A binder for this site had to cover greasy helical surface and an adjoining loop, with charged and polar side chains scattered around the edges. The chemical problem was to bury the former without stranding the latter away from water or a partner. The target was a SUKH-4 family immunity protein from Streptomyces, possibly just one domain of it. All structures and effects described here were computed, and none was measured.

Target sequence: MREGAVYALADGEEEINYSPIHRDVESLVYALTKFGALLQELQRDRRGVGERVDALRGEITEFDPLPFADEESPWNPVFEEVVDGIW

Starting binder: QSLFEKYLKRLAKNFKFKFPKKKPEPKPKVKEYSHNDITITAYIEDDEDEDEDEKIYYVTLEFDFDGDTYYMNLAVIQ

Predicted complex (target, then binder):
Amino acid sequence: MREGAVYALADGEEEINYSPIHRDVESLVYALTKFGALLQELQRDRRGVGERVDALRGEITEFDPLPFADEESPWNPVFEEVVDGIW
Amino acid sequence: QSLFEKYLKRLAKNFKFKFPKKKPEPKPKVKEYSHNDITITAYIEDDEDEDEDEKIYYVTLEFDFDGDTYYMNLAVIQ
């Protein structure tokens, strides 16, 4: 089944023209899984967090170019928070 | 608070996901990835009101994370 692109919906708006954040649901599930695995690793070892985040960004981008194509992507603040140790 | 709770709350905030309170209907699956003890599964909410002008489908994400299960909803625009 081909599914439409995944969007982050603004509060109270369902037809706002967003940039898509994932090409399909599979890409979203892939990214979420890899991110969760990274967070588990970081609970045990935070060495090189910046490099690990960069590597994960690359893996996600290789799978799907959309999540980091737009500077407004909700993934950007999430990754910054990981590097800053908030996660 | 566990890592899972922080993860899910921050995701919901950044991606506008919702935490459902209603029991989801049984659904055909979908997409699933696993890594170690993390499994994330997407279920497509098949809305028979797929009306003509604009198709917004809802997807339920199931997070199985270290033996605990959580759900969130998101919208997909086709």

The binder was a 78-residue miniprotein with a helix and four strands. At each step, a script made changes to the best design so far, called the parent.

## Step 1: Positions 15, 18 and 42

Phe15Tyr in the binder's helix, Lys18Arg in the following loop and Ala42Leu in strand 2 made predicted affinity fall sharply, so the parent stayed. Phe15 had nestled against target Ile21, Pro74 and Trp75, while the other two positions only grazed the target. The variant could not be placed reliably. A hydroxyl may have suited that nonpolar patch poorly, or leucine may have crowded target Val25 and Val29.

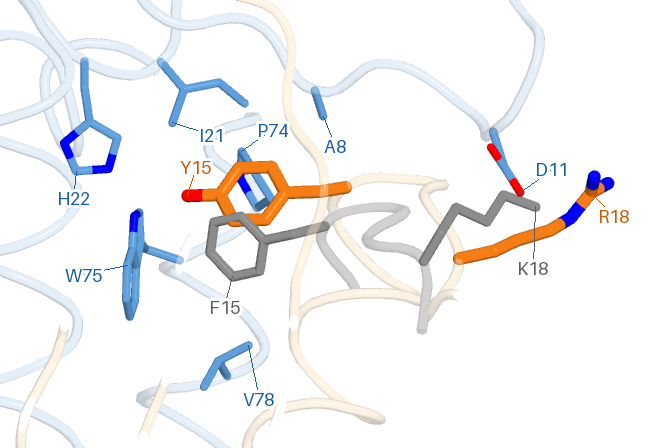
Phe15Tyr and Lys18Arg near target Asp11, Ile21, Pro74 and Trp75, with old side chains gray, new ones orange and target residues blue. Throughout, dashed lines are the polar contacts of just the one model drawn; the text goes by what most predictions agree on, which may be fewer bonds.

## Step 2: Positions 7 and 30

With Tyr7Arg in the helix and Val30Ile in strand 1, predicted affinity rose, and both changes were carried forward. Binder Tyr7 had hydrogen-bonded to the backbone of target Leu32 and touched Phe35, Gly36, Leu39 and Trp87. Arginine kept Leu39 and Trp87 and hydrogen-bonded to target Gln43, as suits a long aliphatic stem with a polar tip. Ile30 reached target Met1 and Val25, where valine had made no steady contact. Either change could have outweighed the loss of a salt bridge from binder Arg10 to target Glu81.

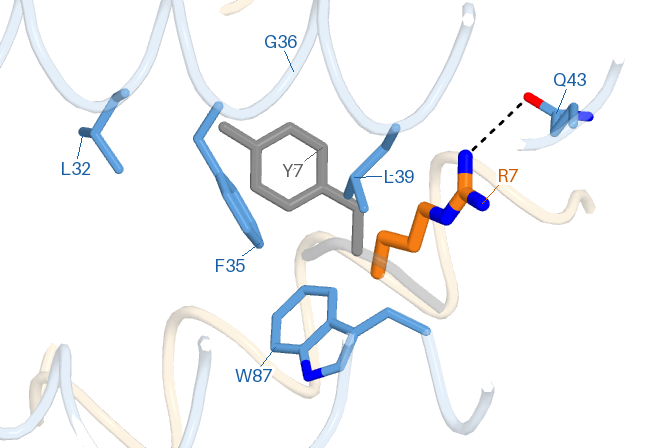
Tyr7Arg among target Leu32, Leu39, Gln43 and Trp87.

## Step 3: Positions 15, 17 and 40

Phe15Trp, the loop change Phe17Val and Ile40Thr in strand 2 came out far behind in the prediction and were dropped. Tryptophan gained target Leu28 but lost Pro74, while the smaller Val17 no longer reached Leu28. Thr40 still touched target Val29 and Leu32 and hydrogen-bonded to Thr33, but brought a polar group to a largely nonpolar spot. Binder Arg7 also lost its bond to target Gln43.

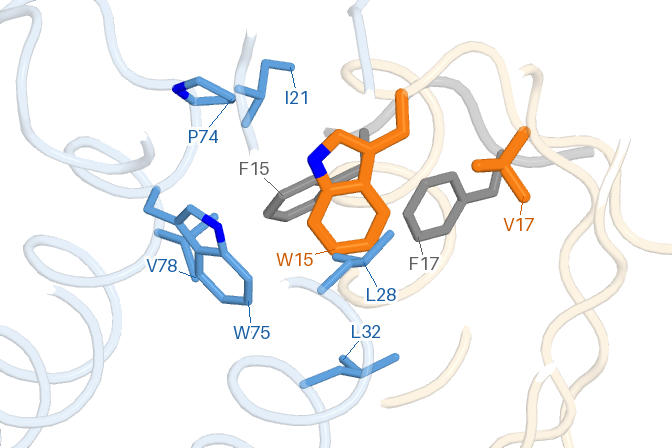
Phe15Trp and Phe17Val beside target Ile21, Leu28, Pro74 and Trp75.

## Step 4: Positions 15, 65 and 75

The modelled interface deteriorated greatly with Phe15Leu, Phe65Ile in strand 3 and Ala75Asn in strand 4, and none was kept. Leucine held target Pro74 and Trp75 but lost Ile21, suggesting that it filled the patch less completely than a ring. Ile65 gave up a faint contact with target Gln40, and Asn75 touched target Leu9 as alanine had. The bond from binder Arg7 to target Gln43 again disappeared.

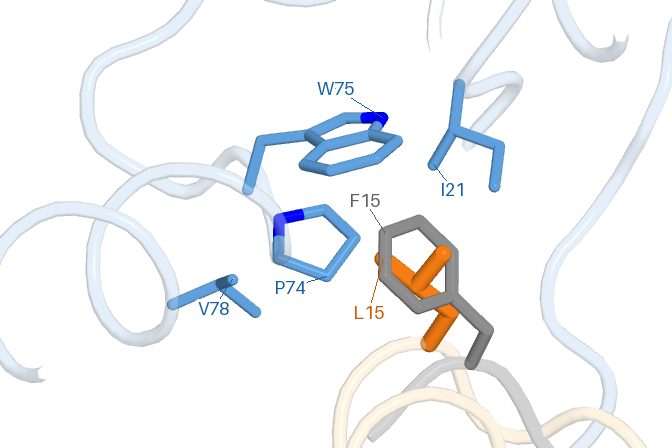
Phe15Leu against target Ile21, Pro74 and Trp75.

## Step 5: Positions 33, 40 and 75

Tyr33Phe in strand 1, Ile40Phe and Ala75Leu brought a large fall in predicted affinity and were discarded. The binder shifted on the target. Without its hydroxyl, residue 33 lost a hydrogen bond to target Glu26, and it slid from Tyr30 and Thr33 toward Val25. Phe40 kept only Val29 of isoleucine's target partners, perhaps because the ring was too bulky. Leu75 gained a backbone hydrogen bond with target Tyr7, evidently too little to compensate.

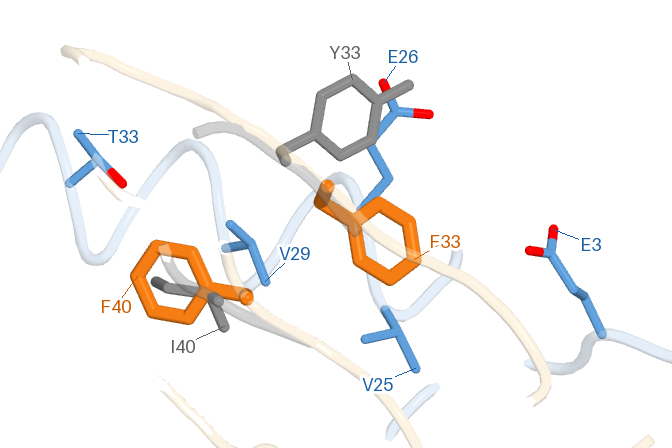
Tyr33Phe and Ile40Phe near target Glu26, Val29 and Thr33, with the old binder laid onto the new pose.

## Step 6: Positions 61, 63 and 77

Predicted affinity fell steeply with Leu61Phe and Phe63Arg in strand 3 and Ile77Leu in strand 4, leaving the parent in place. Binder Leu61 and Phe63 had both brushed target Leu32, and Ile77 had made a backbone hydrogen bond with target Ala5. No trustworthy arrangement emerged for the variant. Putting arginine's charge in greasy surroundings was one plausible cause, though untested alone.

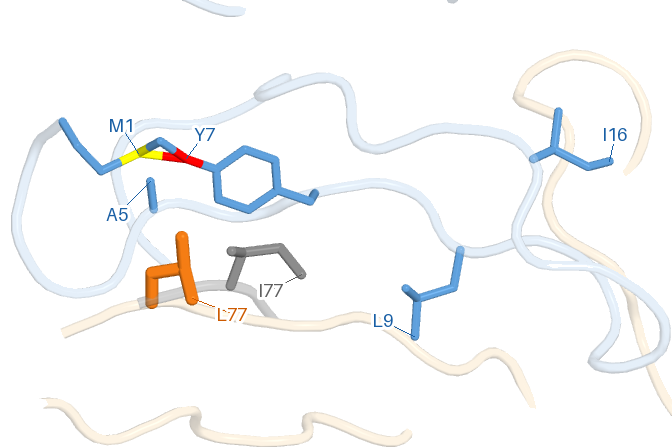
Ile77Leu near target Ala5, Tyr7 and Ile16.

## Step 7: Positions 3, 16 and 36

Leu3His in the helix, with Lys16Tyr and Asn36Ile in loops, finished far behind in the prediction and was set aside. In the parent, Leu3 had leaned on target Gln43, Lys16 had lain along Leu9 and Ala10, and Asn36 had skimmed Ala37, Gln40 and Glu41. The variant's position was too uncertain to read new contacts, and the old ones did not explain the loss.

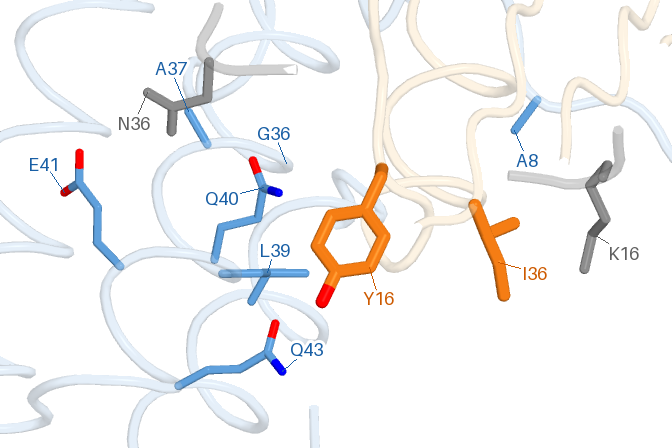
Lys16Tyr and Asn36Ile near target Ala8, Ala37, Gln40 and Glu41, with the variant laid onto the earlier pose.

## Step 8: Positions 14, 33 and 51

Asn14His in the helix, Tyr33Phe and the loop change Asp51Arg improved the modelled interface, giving a new parent. Histidine kept asparagine's contact with target Val78, added Pro77 and hydrogen-bonded to Glu81, fitting work for a polar ring. Arg51 reached target Ile16, where aspartate had lacked a steady partner, and binder Arg10 regained its salt bridge to target Glu81. Phe33 lost the hydrogen bond to target Glu26 but still covered Glu26, Val29, Tyr30 and Thr33. The hydroxyl therefore looked dispensable, which made Ile40Phe or Ala75Leu the likelier trouble in step 5.

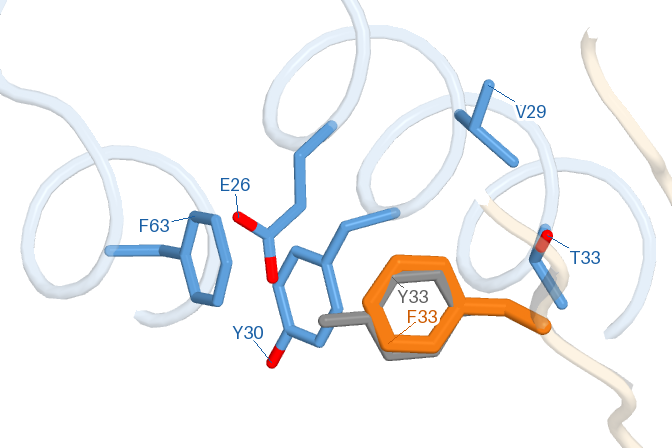
Tyr33Phe over target Glu26, Val29, Tyr30 and Thr33.

## Step 9: Positions 15 and 42

Phe15Lys and Ala42Val sent predicted affinity far down, and neither was retained. The prediction settled on no dependable complex. Lysine offered the target's Ile21, Pro74 and Trp75 a flexible, charged chain in place of a flat ring, probably a poor exchange. As in step 1, however, binder position 42 had also grown and could have shared the blame.

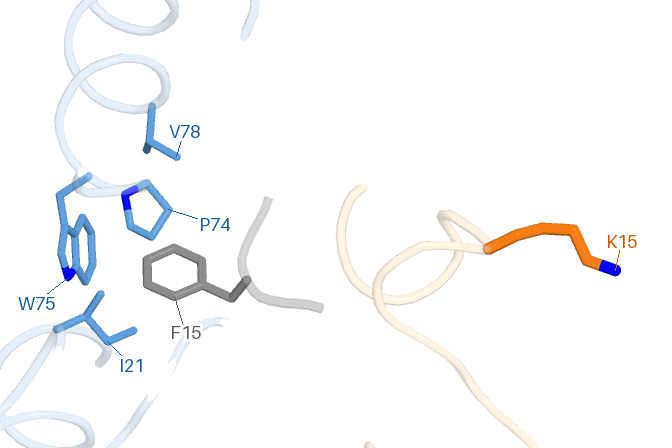
Phe15Lys by target Ile21, Pro74 and Trp75, with the variant laid onto the earlier pose.

## Step 10: Positions 51 and 54

The loop changes Arg51Lys and Glu54Lys left predicted affinity essentially unchanged, so the parent stood. Lys51 kept arginine's contact with target Ile16 and added a hydrogen bond to the backbone of Glu13. Binder residue 54 traded a glancing contact with target Tyr18 for one with Ile16. New bonds in this charged loop seemed worth little, perhaps because water competed for them.

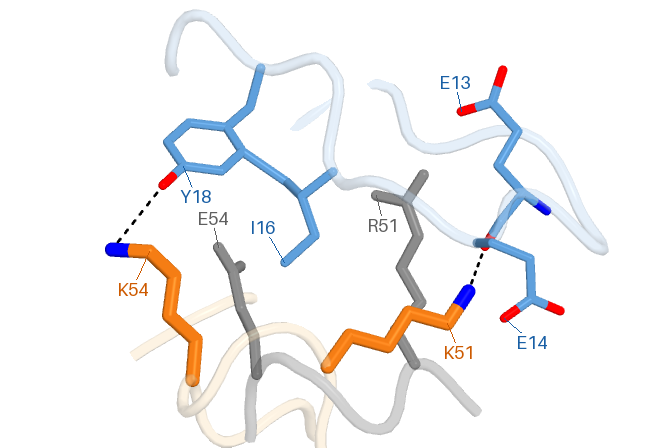
Arg51Lys and Glu54Lys near target Glu13, Ile16 and Tyr18, with the old binder laid onto the new pose.

## Step 11: Positions 15, 30 and 76

With Phe15Ile, Ile30Tyr and Val76Leu in strand 4, the design came out far behind in the prediction and was dropped. Its placement on the target was unreliable. Binder Ile30 had rested on target Val25 and binder Val76 on target Gly4, where larger residues may not have fitted. Isoleucine preserved the greasiness of Phe15 but not its shape, another possible cause.

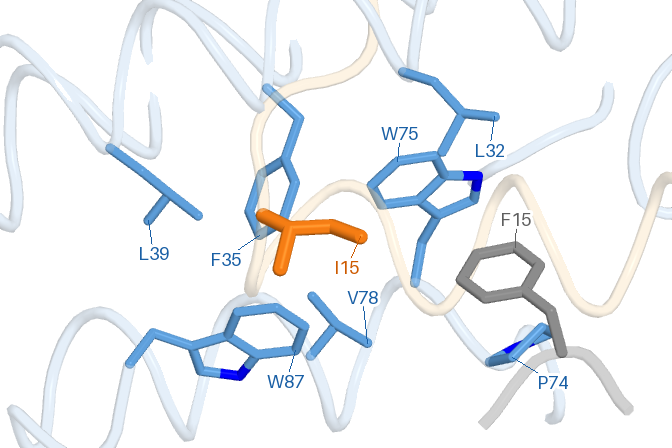
Phe15Ile near target Pro74, Trp75 and Val78, with the variant laid onto the earlier pose.

## Step 12: Positions 11, 31 and 77

Leu11Glu in the helix, Lys31Glu in strand 1 and Ile77Thr caused a severe fall in predicted affinity, and the parent remained. With no credible complex for the variant, the old contacts offered the only clues. Glu11 put a charge where leucine had met target Leu32 and Trp87. Glu31 replaced a salt bridge to target Glu26 with likely repulsion, and Thr77 offered less nonpolar surface to target Tyr7.

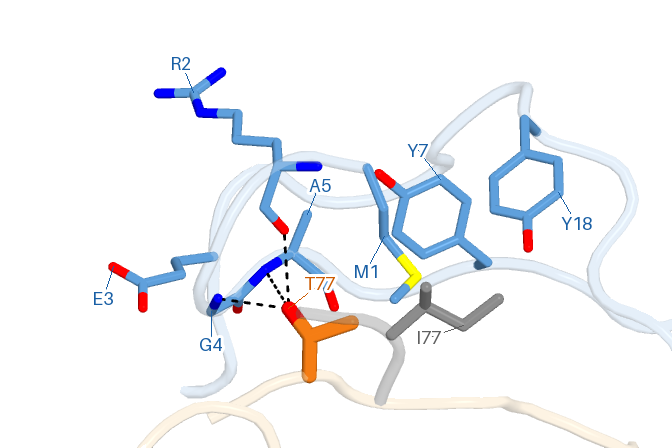
Ile77Thr beside target Gly4, Ala5 and Tyr7.

## Step 13: Positions 35, 75 and 78

His35Gln in strand 1, Ala75Lys and the terminal Gln78Asn came out ahead in the prediction, and all were adopted. Glutamine kept histidine's contact with target Ala37 and used its amide to hydrogen-bond to Lys34. Next door, binder Asn36 gained hydrogen bonds to target Glu41 and the backbone of Ala37. Lys75 loosened alanine's contact with target Leu9, and residue 78 stayed marginal, so the polar network around Gln35 seemed the likeliest source of the gain.

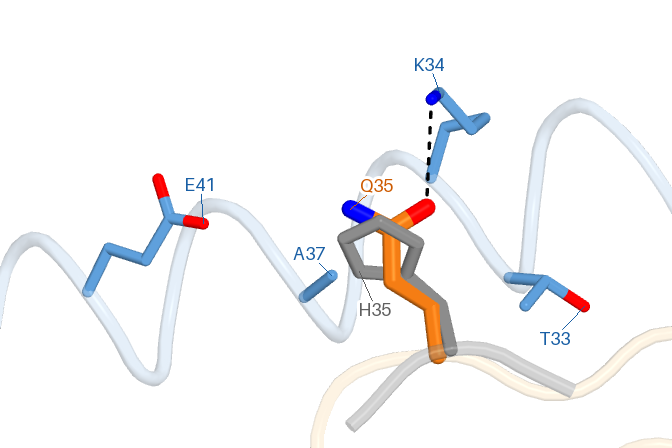
His35Gln beside target Lys34, Ala37 and Glu41.

## Step 14: Positions 17, 40 and 52

Under Phe17Tyr, Ile40Phe and the loop change Glu52Ile, the modelled interface deteriorated badly, so none was carried forward. Tyr17 left target Leu28 for Ala8, and residue 52 had no steady contact before or after. As in step 5, Phe40 lost target Leu32 and Thr33 and the whole binder shifted. The repetition suggested that a ring was too large here, although Ile40Phe never appeared alone.

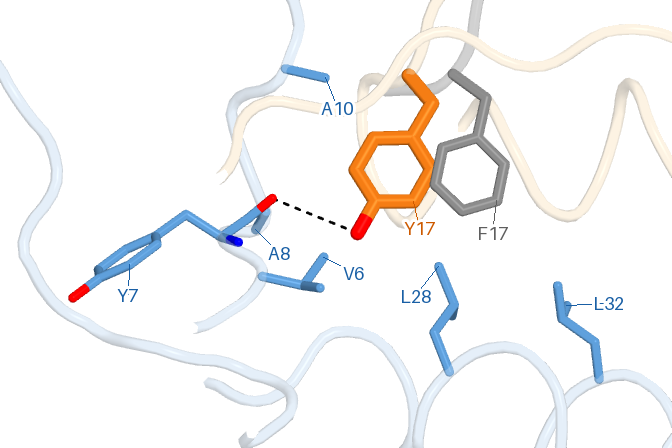
Phe17Tyr near target Ala8 and Leu28.

## Step 15: Positions 28, 31 and 72

Predicted affinity rose with Pro28Val and Lys31Ala in strand 1 and Met72Leu in strand 4, and this variant became the parent. Ala31 kept lysine's contact with target Glu26 and added Val29, suggesting that no positive charge was needed there. Positions 28 and 72 made no steady target contact before or after, so any benefit was presumably indirect, perhaps from valine suiting a strand better than proline. Elsewhere, binder Leu74 gained target Val6 and binder Ile77 gained target Glu15, while binder Asn36 let go of target Ala37.

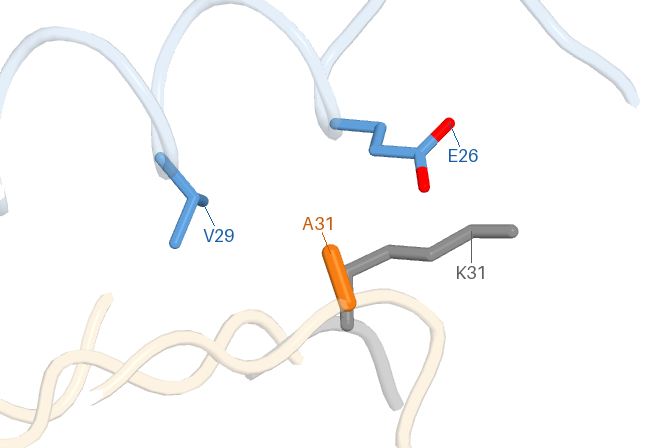
Lys31Ala next to target Glu26 and Val29.

## Step 16: Positions 33, 35 and 77

Phe33Leu, Gln35Phe and Ile77Leu came out behind in the prediction and were not kept. Leu33 held target Tyr30 and Thr33 but, lacking the ring's breadth, lost Glu26 and Val29. Phe35 added target Thr33 but could not hydrogen-bond to Lys34. Leu77 reproduced isoleucine's contacts, including the backbone bond to target Ala5, so the other two changes were the likelier causes.

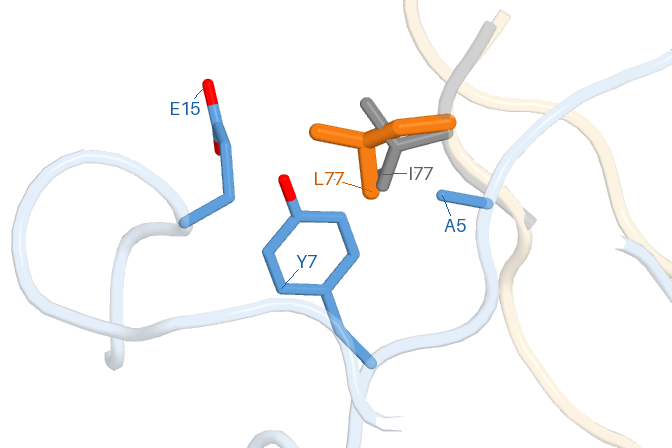
Ile77Leu against target Ala5, Tyr7 and Glu15.

## What this target wants

The best design came from step 15. It stood far ahead of the start in the prediction, with a confidently modelled interface.

Final binder: QSLFEKRLKRLAKHFKFKFPKKKPEPKVKIAEFSQNDITITAYIEDDEDEREDEKIYYVTLEFDFDGDTYYLNLKVIN

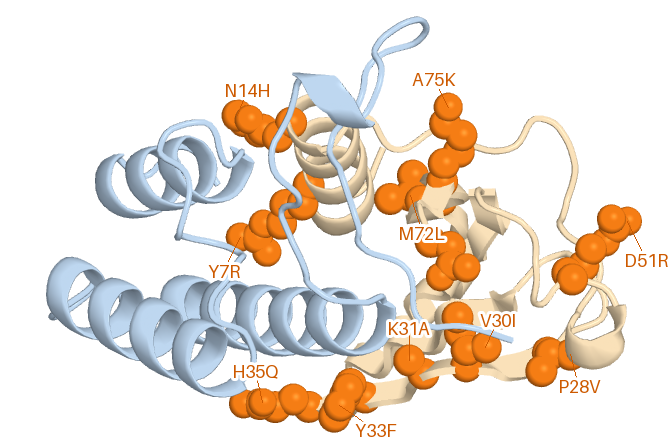
The final complex, with the target pale blue, the binder pale orange and side chains that differ from the start as orange spheres.

Because changes came in groups, the preference at any one position remained an inference. The predictions favored a closely fitted nonpolar center: binder Phe15 on target Ile21, Pro74 and Trp75, binder Leu11 and Ile40 on target Leu32, and binder Phe17 on target Leu28. They also favored an aromatic ring at binder position 33, with or without a hydroxyl, and a backbone bond from position 77 to target Ala5.

Around the rim, the predictions favored polar side chains that could both lie against the surface and reach a partner: binder Arg7 with target Gln43, binder Arg10 and His14 with target Glu81, and binder Gln35 with target Lys34. Alanine sufficed at binder position 31, and the tested swaps at 51 and 54 together mattered little.

The predictions argued against replacing binder Phe15, Phe17 or Ile40, even with other hydrophobic residues, against enlarging Ala42, and against putting charge on the nonpolar face at positions 11, 15 or 63.